User: The acyl carrier protein from Planctomycetota presents a site where greasy side chains lie among acidic ones. How can a nanobody cover the former without stranding the latter away from water?

Target: MEDNVSIKQRIRGYIKDNVLLGDGDIPDEDTSFTETGILDSTGFLGLITFVETEFGIEISDDELDPENLETLSKISAFIQRKLEEKETTRKAS

Starting nanobody: QVQLVESGGGLVQAGGSLRLSCAASGFILFLATVHWYRQAPGKEREWVAAIEVFGGGTHYADSVKGRFTISRDNAKNTVYLQMNSLKPEDTAVYYCNVELLTKTGTTEDYWGQGTQVTVSA

Predicted complex (target, then binder):
Amino acid sequence: MEDNVSIKQRIRGYIKDNVLLGDGDIPDEDTSFTETGILDSTGFLGLITFVETEFGIEISDDELDPENLETLSKISAFIQRKLEEKETTRKAS
Amino acid sequence: QVQLVESGGGLVQAGGSLRLSCAASGFILFLATVHWYRQAPGKEREWVAAIEVFGGGTHYADSVKGRFTISRDNAKNTVYLQMNSLKPEDTAVYYCNVELLTKTGTTEDYWGQGTQVTVSA
């Protein structure tokens, strides 16, 4: 079950363990990763790789957009949309 | 097609201001480090300023510190160079250079065609 709360929790866990290394607080879900400096470019690409692997989705270069990815809320909604697209395409094939 | 287009150049009196724009089409600047370079006639191209990805840092050549400010507007897919207190020695063609970080961690390099800035005494 891939609801928005579950997606957020998995991303929070990744950031805590791999970006913050257990040090510091996870940001509020509407706080920009980029404006606060929580993720640098390497950290952000790591997050993208984690998301693709963890959720089995593909994020194209033209989807690397702050409207899709810059906050926990935005990235969770984006992932949910990609999972719904994946399920729709699979059933139609 | 991928393009970088500089604009905002022109003729200005010393002490004046201009804002240059570097607008991208065909790709998104979200994962880009953007540089401004300039080249005066008969001189080698000179680095001016840079803004790192995510607005994580700005850097300036000593000759422009305190006068020039580089900034990014992701919603407009554009980087700006605000040039204040312009001097005749700032006269040059200004070029935008983009180092775009790809999803696989490699970089792609793009250059604009340049915009002329002329500062009269």

Advisor: The starting binder sets I28, F30 and L31 of CDR1 near target F44, L64 and D65, and F54 of CDR2 near target D40, while CDR3 reaches target L45 and E52. Numbering is sequential along each chain. Every structure and binding outcome here is computed, not measured.

User: Binder L101 touches target S41 and L45. Binder K103 meets target I48, forms a salt bridge with E52 and hydrogen bonds to the I59 backbone. What about L101->Y with K103->M?

Advisor: Predicted binding is reduced, and no reliable complex emerges. Methionine cannot keep the salt bridge and tyrosine may be too bulky, but either edit could be responsible.

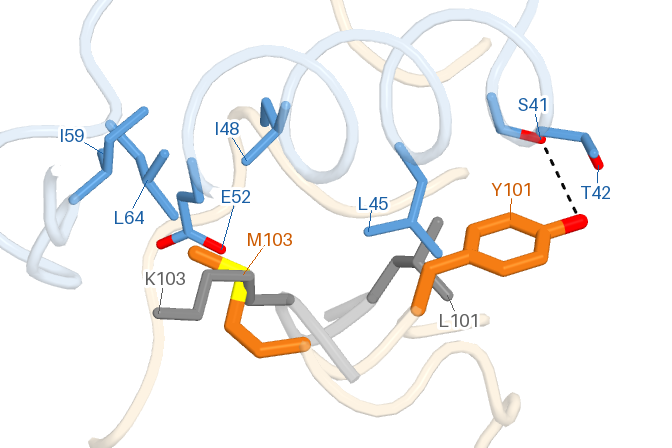
L101->Y and K103->M near target S41, L45 and E52, with old side chains gray, new ones orange and target residues blue. Throughout, dashed lines are the polar contacts of just the one model drawn; the discussion ignores those that don't recur across predictions.

User: And L101->F alone, at that contact with target S41 and L45?

Advisor: It is expected to hurt. The mutant's placement is uncertain, but this helical surface may fit a branched leucine better than a broad ring.

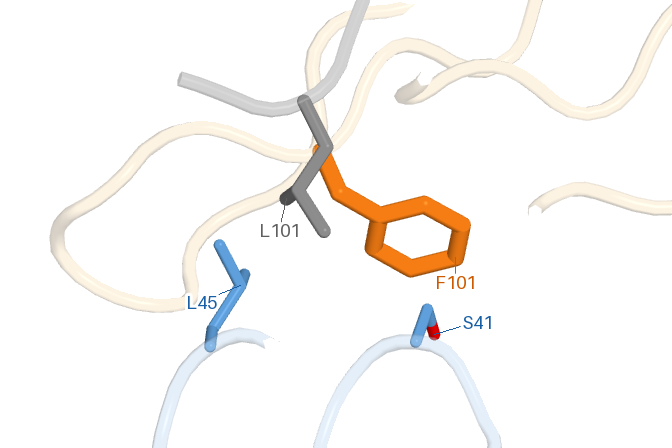
L101->F beside target S41 and L45.

User: Binder L31 rests against target F44 and L64. What does L31->W do?

Advisor: It is predicted to diminish binding. No dependable contacts can be read, though tryptophan plausibly overfills the space.

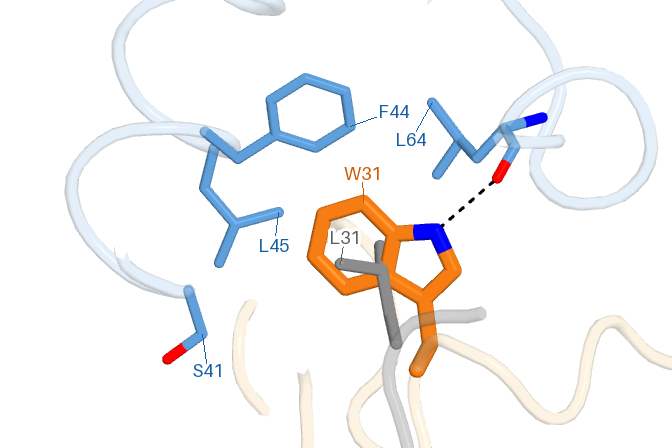
L31->W among target S41, F44, L45 and L64.

User: Binder F30 touches target T34, F44 and L64 through P66; binder F54 touches T34, D40, S41 and F44; binder T102 grazes L45. How about F30->Y, F54->Q and T102->R?

Advisor: The combination is computed to be unfavorable, with no settled docking. Making both phenylalanine positions more polar may weaken the cover over target F44, although no edit is isolated.

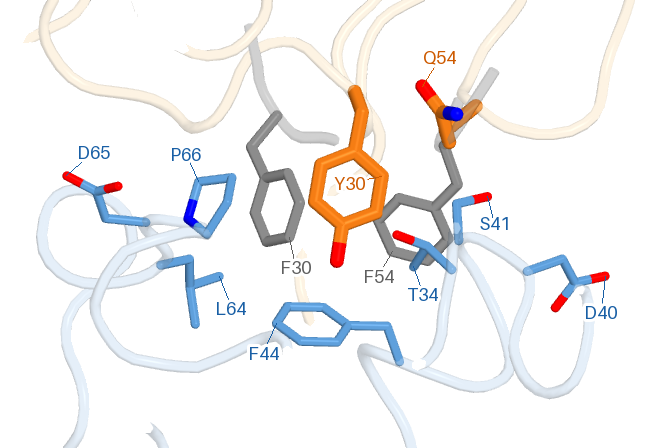
F30->Y and F54->Q around target T34, F44 and P66.

User: What if F30->Y, over target F44 and P66, accompanies L101->S, by target L45?

Advisor: That is a predicted loss, again without a trustworthy arrangement. Serine offers little hydrophobic surface, and burying tyrosine's hydroxyl could also cost something. The starting design remains the parent sequence.

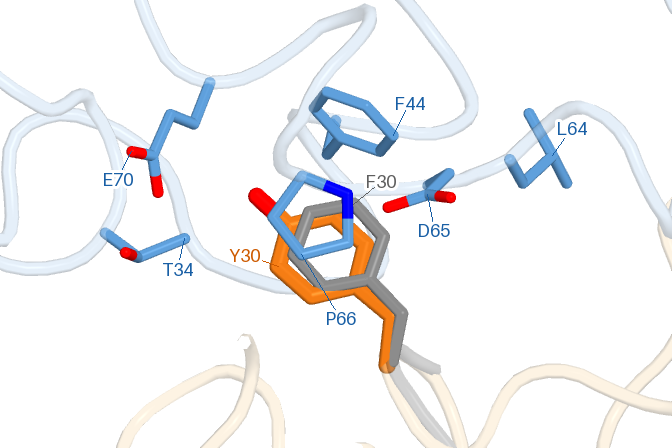
F30->Y near target T34, F44, L64 and P66.

User: Binder G55, in CDR2, has no consistent target contact. What happens with G55->Q?

Advisor: It is predicted to boost binding, and this mutant becomes the parent sequence. Glutamine only brushes target T34 and L39 through S41. However, binder F54 gains target F33 and L39, and binder L31 gains S41, while binder F30 loses L64 and binder K103 loses I48. The benefit may be indirect, with a less flexible loop seating its neighbors better.

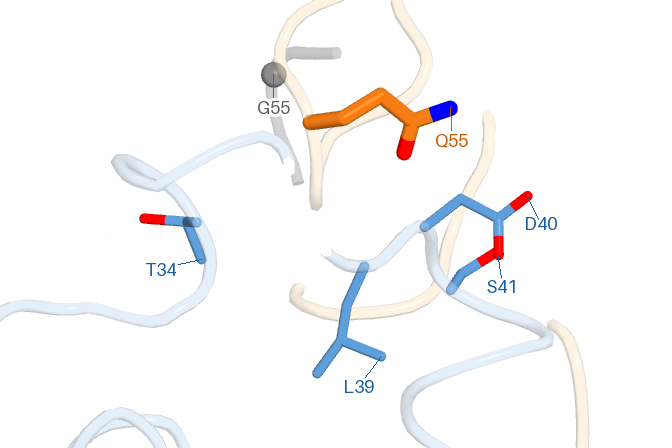
G55->Q beside target T34, L39, D40 and S41.

User: Binder K103 still bonds to target E52 and I59, and now touches D61 and L64. What about K103->Y?

Advisor: Predicted binding is sharply reduced, and the binder has no clear placement. This lone edit suggests that a neutral ring cannot replace a flexible positive side chain between acidic residues.

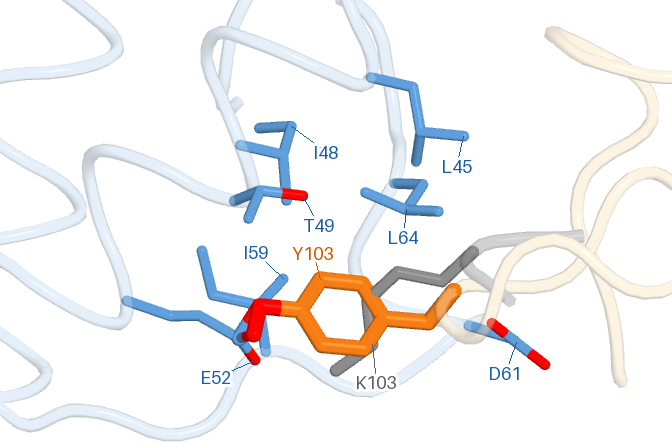
K103->Y near target E52, I59, D61 and L64.

User: Binder I28 touches target D62 and D65, and binder F30 touches T34, F44, D65 and P66. How do I28->F and F30->W fare?

Advisor: They give a predicted gain, and both enter the parent sequence. Binder F28 lies along target L64, D65 and P66. Binder W30 keeps the old contacts, adds target L64, L69 and E70, and hydrogen bonds to the L64 backbone. Binder Q55 also bonds to the target L39 backbone, and binder K103 regains I48. The larger rings probably cover this patch more fully, with tryptophan supplying an NH donor, but the credit belongs to the pair.

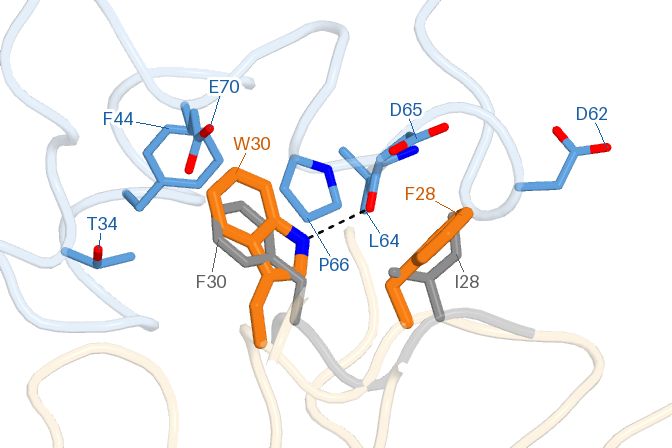
I28->F and F30->W near target F44, L64, D65, P66 and E70.

User: Binder F54 sits among target F33, T34, L39, D40, S41 and F44, while binder K103 engages I48, E52, I59 and D61. What of F54->Y with K103->R?

Advisor: They are expected to hurt badly. Arginine forms salt bridges with target E52 and D61 and keeps the I59 backbone bond, but no longer nestles against I48 and I59. Tyrosine loses target F33 and L39, binder Q55 loses L39, and binder W30 loses T34. An extra salt bridge apparently cannot offset a poorer fit, whichever edit causes it.

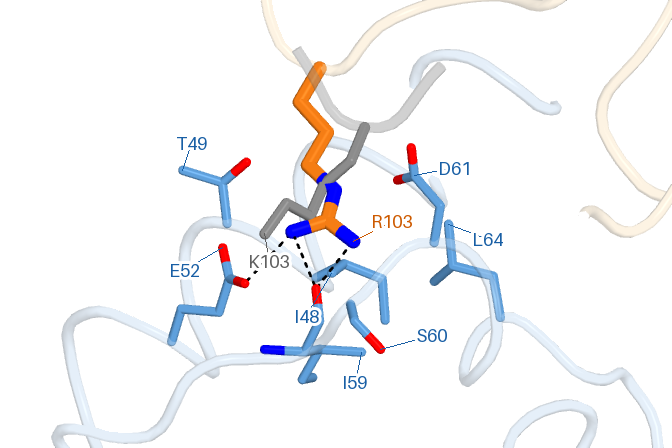
K103->R near target I48, E52, I59 and D61.

User: Binder G57 has no regular partner, and binder T102 skims target L45 and D61. What about G57->E with T102->R?

Advisor: Predicted binding is essentially unchanged, so the parent sequence stays. Glutamate finds no partner, arginine leans on target D61, and binder K103 loses its packing against I59. These small changes may cancel.

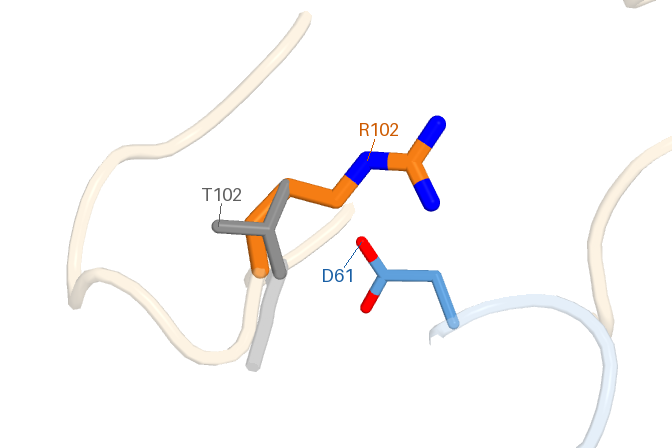
T102->R beside target D61.

User: Binder L31 touches target S41, F44 and L64, and binder K103 pairs with target E52. What do L31->A and K103->S do?

Advisor: They bring a large predicted loss. Alanine scarcely reaches target S41, and serine hydrogen bonds to D61 but gives up I48, E52 and I59. Binder Q55 and L101 also lose contacts. Both replacements seem too short, though their costs cannot be separated.

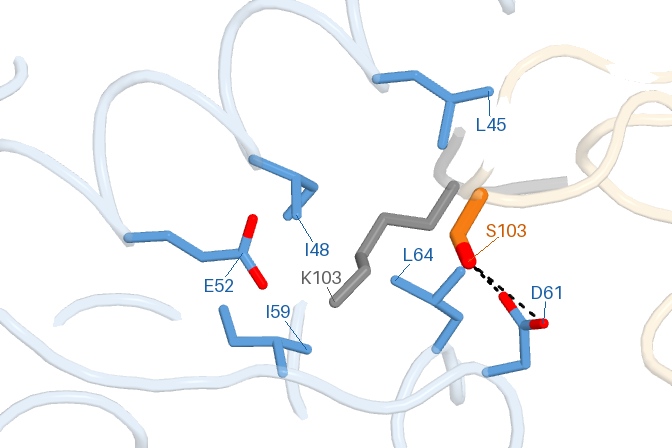
K103->S near target I48, E52, I59 and D61.

User: Binder F28 lies on target L64, D65 and P66, while binder T33 and G57 lack stable contacts. How about F28->R, T33->I and G57->S?

Advisor: This mutant is computed to be unfavorable. Arginine touches target D62 and forms a salt bridge with D65, while the other new residues stay unengaged. Binder N74 gains target P66, but binder W30 loses its backbone bond and binder F54 loses target F33 and L39. The ring may support the surrounding fit better than a charge pair does, though the other edits could contribute.

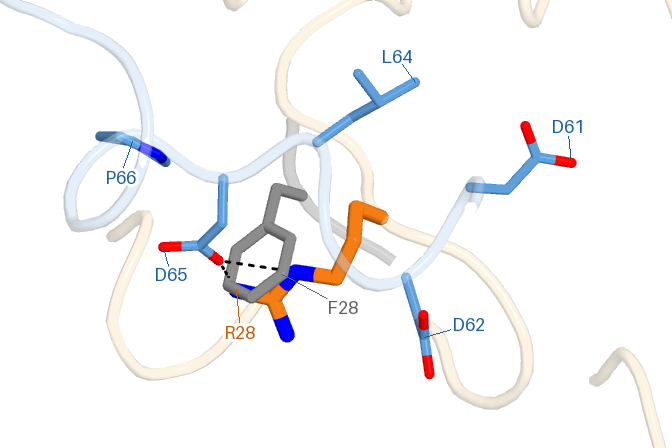
F28->R near target D62, L64, D65 and P66.

User: Binder F28 and W30 cover the region around target P66, and binder F54 the region around target L39 and F44. What about F28->R, W30->N and F54->S?

Advisor: They are predicted to diminish binding greatly, leaving no credible complex. Replacing all these rings with polar groups probably removes much of the hydrophobic interface.

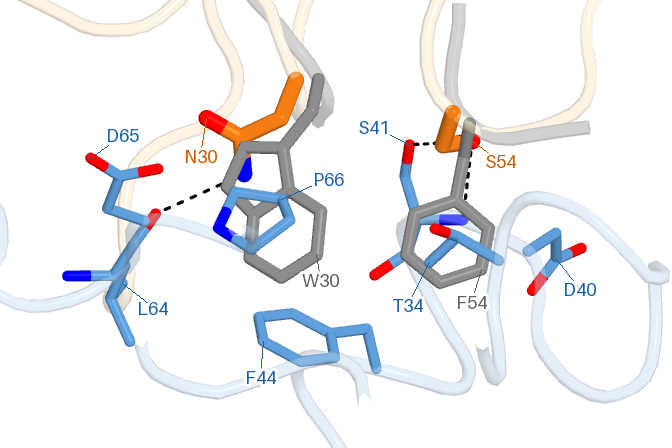
W30->N and F54->S around target T34, F44, L64 and P66.

User: Binder A32 and D109 make no lasting contact, and binder T102 lightly meets target L45 and D61. What follows from A32->G, T102->R and D109->N?

Advisor: Predicted binding is improved, and all three join the parent sequence. Arginine rests on target D61, while the other two remain without partners. Binder framework residue R72 gains a hydrogen bond to the target T34 backbone, although binder Q55 loses L39 and binder K103 loses I48. The contacts do not clearly explain the gain, especially since T102->R made no difference alongside G57->E.

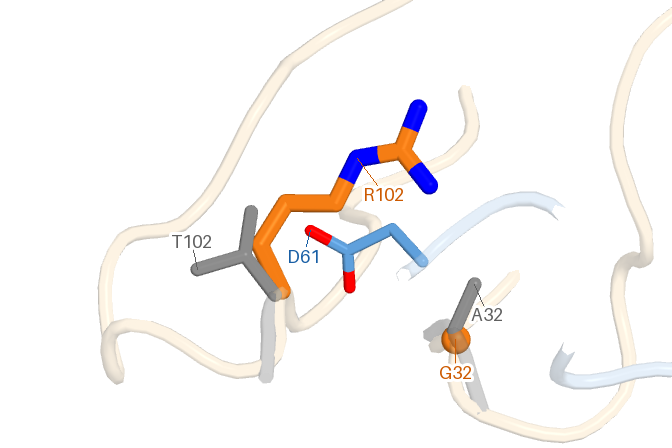
T102->R and A32->G, with target D61.

User: Binder W30 spans target F44, L64 and E70, among others; binder L31 touches S41, F44, L45 and L64; binder R102 meets D61. What about W30->F, L31->P and R102->N?

Advisor: They are computed to be strongly unfavorable. Phenylalanine keeps only target T34, F44 and P66, proline keeps only L45, and asparagine just grazes L45 and D61. The bonds to the target L64 and T34 backbones disappear. Reduced coverage is a likely cause, and proline may also distort CDR1.

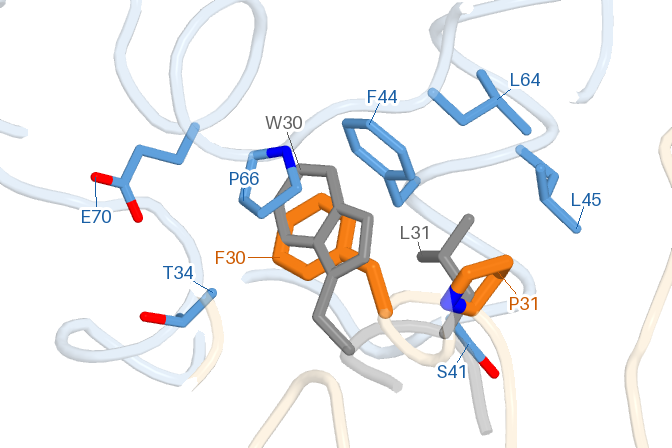
W30->F and L31->P near target T34, F44, L45, L64 and P66.

User: Binder T104, T106 and T107, in CDR3, have no persistent target contacts. What about T104->S, T106->D and T107->V?

Advisor: Predicted binding is about the same, and the parent sequence is kept. The replacements do not engage the target either, which probably explains the tolerance.

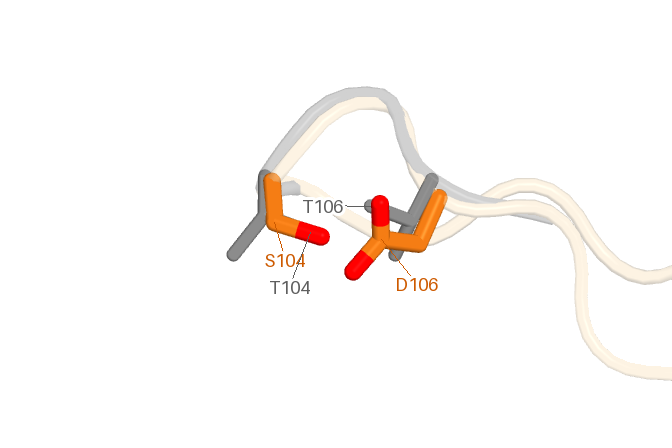
T104->S and T106->D, with no target residue close enough to draw.

User: Which design comes out best overall?

Advisor: The one carrying I28->F, F30->W, A32->G, G55->Q, T102->R and D109->N. Its predicted binding is greatly improved over the start, and its interface is modelled with confidence.

Final nanobody: QVQLVESGGGLVQAGGSLRLSCAASGFFLWLGTVHWYRQAPGKEREWVAAIEVFQGGTHYADSVKGRFTISRDNAKNTVYLQMNSLKPEDTAVYYCNVELLRKTGTTENYWGQGTQVTVSA

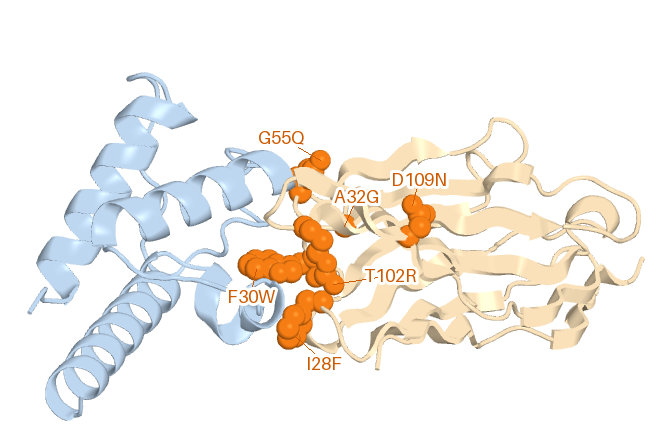
The whole final complex, with the target pale blue, the binder pale orange and side chains that differ from the start as orange spheres.

User: So what does this target want from a binder?

Advisor: The predictions favor close hydrophobic cover around target F44, L64 and P66: phenylalanine at binder positions 28 and 54, leucine at 31, and tryptophan at 30, which also bonds to the target backbone. They favor leucine at binder 101 against target L45, lysine at binder 103 to reach target E52 and the I59 backbone, and glutamine over glycine at binder 55. Binder G32, R102 and N109 are supported only as a group.

The lone edits argue against tryptophan at binder 31, phenylalanine at 101 and tyrosine at 103. Less directly, the combined edits argue against shrinking those side chains or making the aromatic positions more polar. Acidic as this target is, a new salt bridge is not expected to help when it comes at the cost of close packing.